Biochemist: The target is a SURF1-like protein from Betaproteobacteria.

Target sequence: MWLLALLPFLLALWQWQRGQQRQAQLLHHEFNLRQAPQPLAALAASTAPAGQRAWLQVRGSEPEIRVANALLGGASGIRIWQPVQLPDGSWVVVDRGWLRGPAAYVRIPLPPLRLQGYWLPRPQPYLLSGARVADRGEVDALDWAALARRLPGRLHDGLLVLDVTLPPLQPWPVRPPFDPQRHYAYALQWLLLGLCLITGAWIVQRRGRDERSGSRTG

Starting minibinder: DSEFYEDIYNLFYIIFVLLKGGYSPEEFKKEAEELLEFAKKLDPDSKIVIKLIEFLEYLIKNADKLSKEERKEKAKEFQKIYMEWYKEQ

Computed backbone of the complex, before any changes:
Amino acid sequence: MWLLALLPFLLALWQWQRGQQRQAQLLHHEFNLRQAPQPLAALAASTAPAGQRAWLQVRGSEPEIRVANALLGGASGIRIWQPVQLPDGSWVVVDRGWLRGPAAYVRIPLPPLRLQGYWLPRPQPYLLSGARVADRGEVDALDWAALARRLPGRLHDGLLVLDVTLPPLQPWPVRPPFDPQRHYAYALQWLLLGLCLITGAWIVQRRGRDERSGSRTG
Amino acid sequence: DSEFYEDIYNLFYIIFVLLKGGYSPEEFKKEAEELLEFAKKLDPDSKIVIKLIEFLEYLIKNADKLSKEERKEKAKEFQKIYMEWYKEQ
């Protein structure tokens, strides 16, 4: 009885710890959003991508890559990724934003000469083998190794997600898609359940004592 | 003219960055003045260049008065100018 009553309190502690972890992640993300942008080439040489603000100048580009099956605010659409060349001859993939789908007829202008955004780790693909081109030249995931082989220079290991986009593009959110308040709510639910179980066990225990004390022999 | 189109497109992008970027009033004014000088080098008979110059002159005049929230509202107004220009291309 009493050991089973501990489980809700352990779950409440775990939910509280997850809420604290998510809140810390949000505060770290907000801190990175307020920092002045750094030159991308220097940033990439010194640190791993972790959402730092970066800028770059564009010296060249390859055609945009339309990444299918992107959800924003519950709507289906595509992300516009574009390899751009830096002045030192290296390359980086830039996320230029999201279009509500279907968007095959939307023409995307050449990239602006100077871009800024958030320097993020490249997304890991988990799509089925052989998935490469959907309708209207859209892909399910970027084959980074194939891109790196065909580019005439080094491809940086990261994705620059623009913080400002031109309509009709919408900026891709650089924010964890979770709500720490849900974890706090679950923690409260487990705590209340634990209190109910403790109270119930205490009442049952008292009734057992009263029944023995009220024995007829006496 | 592809060079003119690219110049207009870059101006729109940089002005949006200026409006959304959280600059101090001094930095805001300085950047807007540089953009105005660039815009003045473009075709003075173009309707869009005239609109961009007028908008930049407004931003420079009001740089000390525009709060962060007012700049966001101006970005919404500027988006209408961009969309009208974009549809005509």

Structural biologist: All the structures and binding effects here come from computation rather than measurement.

Biochemist: The first trial changes the binder's N to L at position 10, Y to W at 13 and Y to D at 86. In helix 1, N10 touches target P112 and hydrogen-bonds to the L113 backbone, while Y13 lies against target P112, L115, V164 and L166. In helix 4, Y86 meets target P168 and hydrogen-bonds to the R107 backbone. Should we expect the binder to improve?

Structural biologist: No, expect a decline. The variant cannot be placed reliably on the target, so there are no new contacts to interpret, and this trial cannot assign blame to one mutation. The starting design remains the current lead.

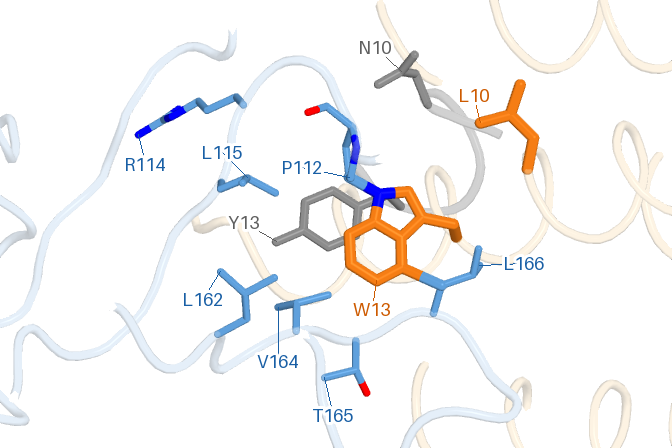
Y to W at position 13 and N to L at 10 near target P112, L115, V164 and L166, with old side chains gray, new ones orange and target residues blue. Each close-up shows one of several predicted models, with close polar atoms joined by dashes; the description keeps to bonds found in a majority of the models.

Biochemist: Take Y to W at position 13 alone, replacing the ring that meets target P112, L115, V164 and L166. Is the binder predicted to stick better?

Structural biologist: No, predicted binding is worse, so Y13 stays. Again, no dependable bound arrangement emerges. Tryptophan's larger double ring may not fit the hydrophobic patch that accommodates tyrosine.

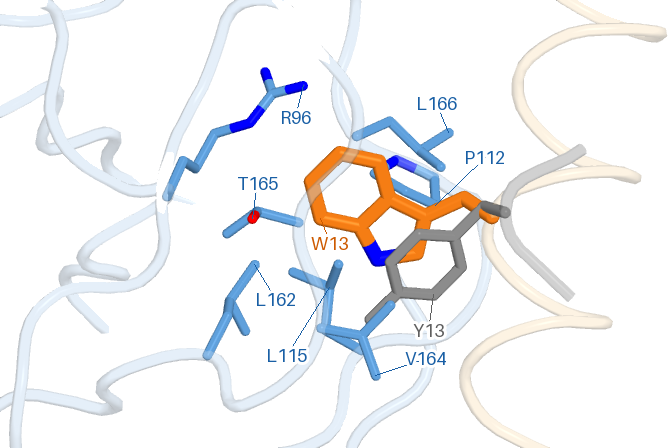
Y to W at position 13, with target P112, L115, V164 and L166.

Biochemist: Binder I14, in helix 1, has no consistent contact with the target. Does I to E at position 14 improve predicted binding?

Structural biologist: Yes, by a large margin, and this becomes the current lead. E14 rests against target R114 and hydrogen-bonds to its backbone. Binder Y5 also gains contact with target R107 and P109, and binder E6 with P109. Glutamate's side chain can accept a hydrogen bond where isoleucine's cannot, which may help seat the helix.

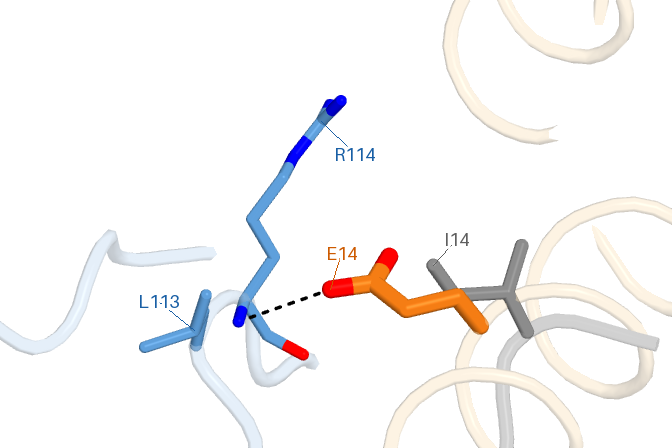
I to E at position 14, beside target L113 and R114.

Biochemist: Further along that helix, F16 leans on target L166. Does F to I at position 16 make a better binder in the predictions?

Structural biologist: Yes, it does, and the mutation is carried forward. I16 touches target V164 instead. Binder E14 gains contact with target P112 and a hydrogen bond to the L113 backbone, and the backbone of binder K20 bonds to target R53. Some contacts of binder Y5, E6 and Y9 disappear. The smaller, branched side chain may let the helix settle differently while still covering hydrophobic surface.

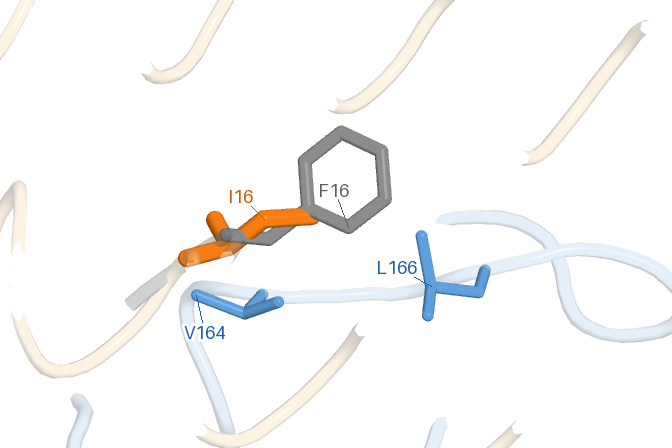
F to I at position 16, with target V164 and L166.

Biochemist: Next come E to R at position 6, N to S at 10 and Q to E at 79. In the current lead, E6 touches target P109, N10 touches target P112, and Q79, in helix 4, touches target L166. What happens to computed affinity?

Structural biologist: Computed affinity rises, and all three mutations enter the current lead. The binder shifts on the target. R6 lies against target L110 and L113, while S10 meets target P112 and L113 and hydrogen-bonds to the L113 backbone. E79 has no persistent partner. Binder Y13 trades a hydrogen bond to the target's V164 backbone for one to the Q116 backbone, and binder F38 reaches target L113. A small serine may allow a closer fit against the loop, but this trial alone cannot divide the credit.

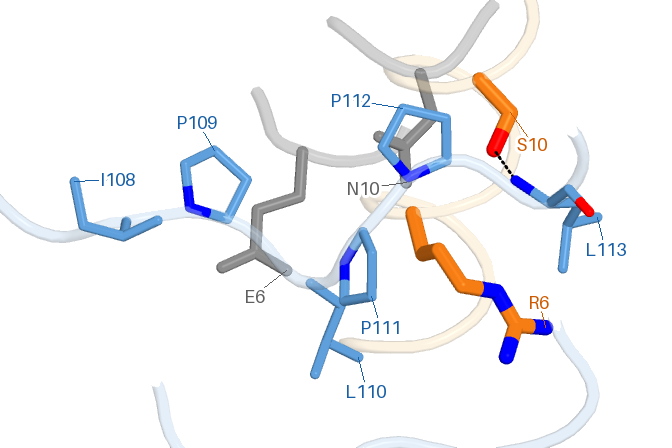
N to S at position 10 and E to R at 6, along target residues I108 to L113.

Biochemist: Binder V17, in helix 1, sits against target Q116 and V164. Does V to A at position 17 strengthen modelled binding?

Structural biologist: No, modelled binding gets weaker, so V17 is kept. Alanine still touches target Q116 but no longer reaches V164. Binder Y13 gains contact with target L162, and binder E14 with target R114, yet these apparently cannot replace the hydrophobic packing of valine's methyl groups.

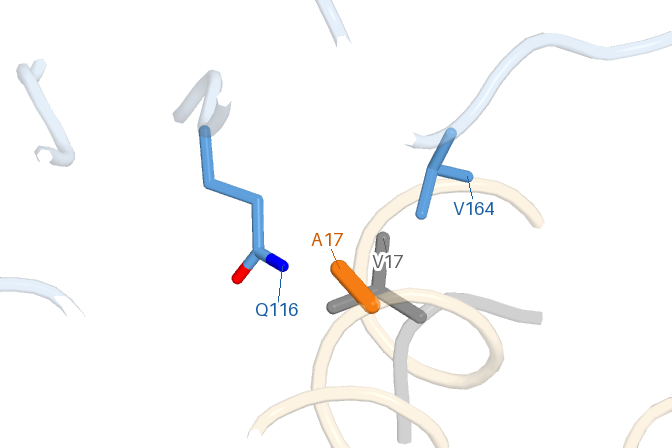
V to A at position 17, with target Q116 and V164.

Biochemist: In the current lead, E14 only grazes target R114. If we introduce E to R at position 14, should we expect an improvement?

Structural biologist: No, expect no meaningful change, and E14 stays. The new arginine lies against target R114, bringing two positive charges close together. Added packing may offset the repulsion. Since reversing the charge is tolerated, charge pairing here seems unimportant in this arrangement, despite the earlier large gain from glutamate.

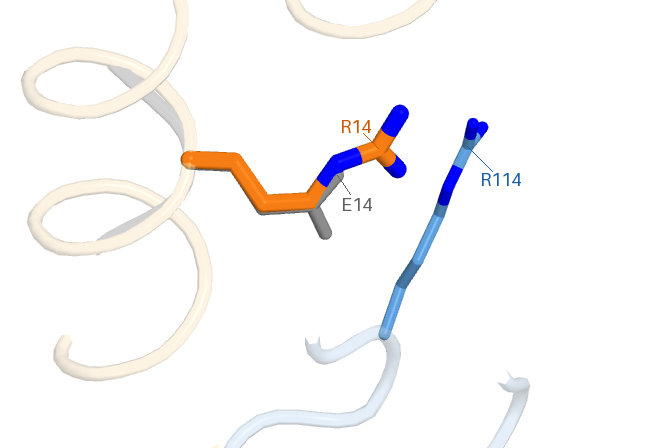
E to R at position 14, beside target R114.

Biochemist: Binder I16 contacts target V164. Is I to F at position 16, restoring the starting residue, predicted to make the binder stick better?

Structural biologist: Yes, predicted binding improves, making this the current lead. F16 covers target L166 and P167. Binder Y9, Y13 and K20 gain contact with target L110, L166 and V164, respectively, though binder R6, Y9 and F38 also give up contacts. Isoleucine is favored before the mutations at 6, 10 and 79, and phenylalanine after them. The likely explanation is that the shifted binder offers the ring a better seat, so a preference found in one background need not hold in another.

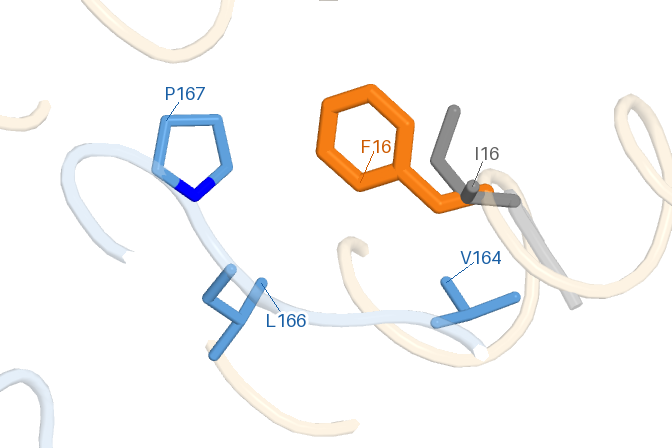
I to F at position 16, with target V164, L166 and P167.

Biochemist: Now consider Y to F at position 5, F to W at 12 and E to G at 79. Binder Y5 and F12, in helix 1, just brush target L110 and L166, respectively, and E79 now rests on target P167. Is this expected to be a better binder?

Structural biologist: No, a worse one is predicted, and none of these mutations is kept. F5 and W12 remain at the fringe, and G79 loses regular contact with the target, although binder Y86 gains target P109. Glycine could both remove packing and loosen helix 4, but the aromatic mutations may also contribute.

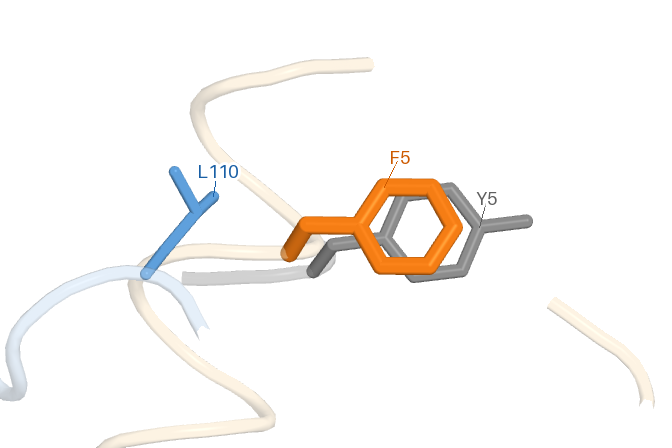
Y to F at position 5, near target L110.

Biochemist: Binder R6 lies against target L113. What happens to predicted affinity with R to K at position 6?

Structural biologist: Predicted affinity holds steady, and R6 remains. Lysine only skims target L110 and L113. Both side chains are long and positive, and arginine's closer packing seems to add little.

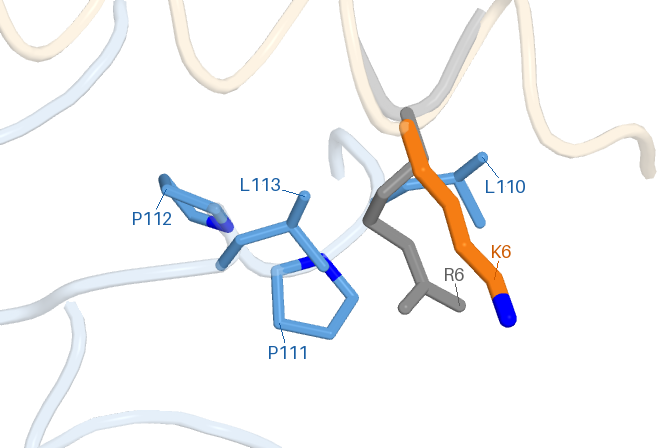
R to K at position 6, alongside target L110, P111, P112 and L113.

Biochemist: Binder F12 makes only glancing contact with target L166. Does F to I at position 12 strengthen computed binding?

Structural biologist: No, computed binding stays about the same, so F12 is retained. I12 engages target L166 more fully, and binder Y86 reaches target P109, but binder F16 and Y82 lose their contact with L166. The gains and losses may simply cancel.

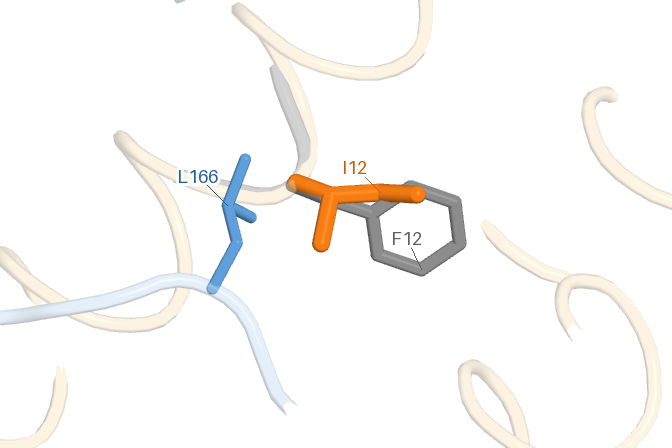
F to I at position 12, near target L166.

Biochemist: Binder S10 sits against target P112 and L113 and hydrogen-bonds to the L113 backbone. Should we expect an improvement from S to N at position 10?

Structural biologist: No, expect a large decline, and S10 stays. Asparagine keeps the same partners, hydrogen bond included, so the local contacts do not explain the drop. Elsewhere, binder Y9 loses target L166, and binder V17 loses target Q116. The bigger side chain may nudge the helix out of position. This single reversal suggests that serine is an important part of the earlier triple mutation.

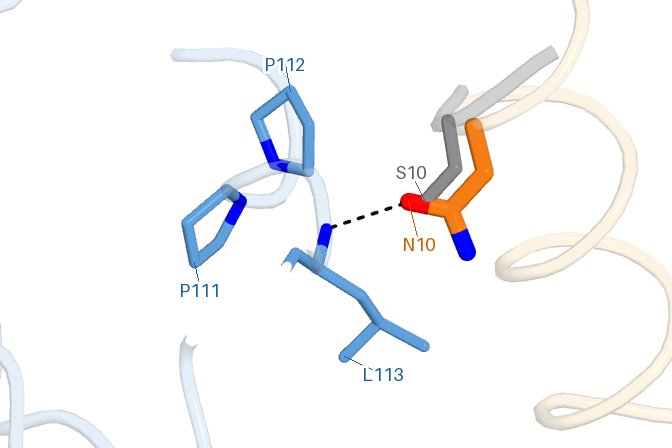
S to N at position 10, with target P111, P112 and L113.

Biochemist: Binder E79 touches target P167. Does E to Q at position 79 make the binder stick better in the predictions?

Structural biologist: No, predicted binding stays roughly where it is, and the current lead keeps E79. Glutamine touches the same proline. The two side chains have similar shapes, so the charge probably matters little here.

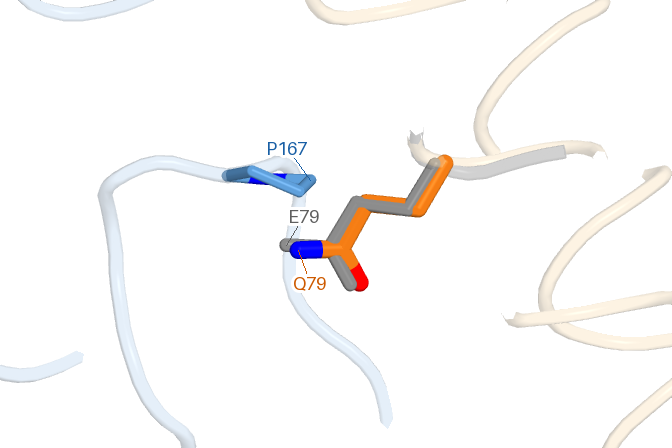
E to Q at position 79, beside target P167.

Biochemist: Binder Y9, in helix 1, hydrogen-bonds to target R107 and contacts P109, L110 and L166. Does Y to H at position 9 improve modelled binding?

Structural biologist: No, modelled binding is worse, so Y9 is kept. Histidine holds on to target P109 and L110 but loses L166 and the bond to R107. Binder Y82 loses its hydrogen bond to the target's P167 backbone, and binder Y86 exchanges target P168 for I108 and P109. The shorter, more polar ring probably cannot bridge the two target loops as tyrosine does.

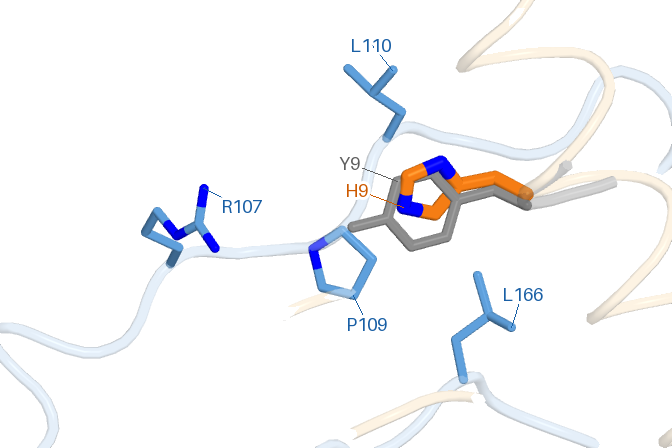
Y to H at position 9, with target R107, P109, L110 and L166.

Biochemist: Return to binder S10, which meets target P112 and L113 and bonds to the L113 backbone. Is S to M at position 10 expected to make a better binder?

Structural biologist: No, a far worse one is predicted, and S10 remains. Methionine touches target P111 and L113, but the hydrogen bond is gone. Binder R6 loses target L113, and binder Y86 loses part of its interaction with target R107. Since asparagine also fares badly while keeping the hydrogen bond, excess size is the likelier shared cause.

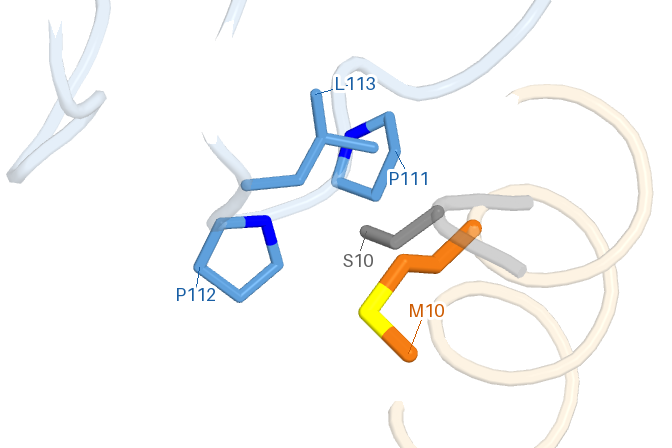
S to M at position 10, with target P111, P112 and L113.

Biochemist: Which design comes out best overall?

Structural biologist: The current lead, which is predicted to bind far better than the start and has a confidently modelled interface. It carries E to R at position 6, N to S at 10, I to E at 14 and Q to E at 79.

Final sequence: DSEFYRDIYSLFYEIFVLLKGGYSPEEFKKEAEELLEFAKKLDPDSKIVIKLIEFLEYLIKNADKLSKEERKEKAKEFEKIYMEWYKEQ

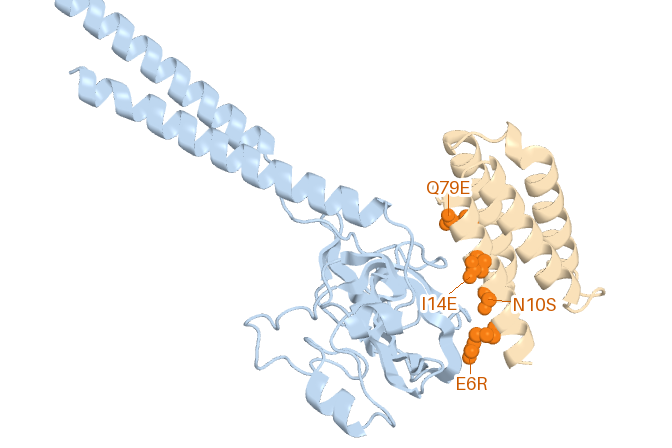
The whole final complex, with the target pale blue, the binder pale orange and side chains that differ from the start as orange spheres.

Biochemist: So what does this target want from a binder?

Structural biologist: The predictions favor hydrophobic packing across the target's proline-rich loops, R107 to L113 and V164 to P168, supported by hydrogen bonds to exposed backbone. Binder helix 1 carries much of this, with a tyrosine at 9 spanning the loops, a small serine at 10, a tyrosine at 13 on the hydrophobic patch and a valine at 17 reaching target V164. Position 16 suits a hydrophobic side chain, phenylalanine in the final arrangement. In helix 4, Y82 and M83 cover target P167, and Y86 engages target R107 and P168, though none is tested alone.

At binder position 14, the predictions prefer glutamate to isoleucine, and arginine later serves about as well, suggesting a long polar residue. They also tolerate R or K at 6, F or I at 12, and E or Q at 79. They disfavor histidine at 9, tryptophan at 13, alanine at 17 and, most strongly, the larger asparagine or methionine at 10.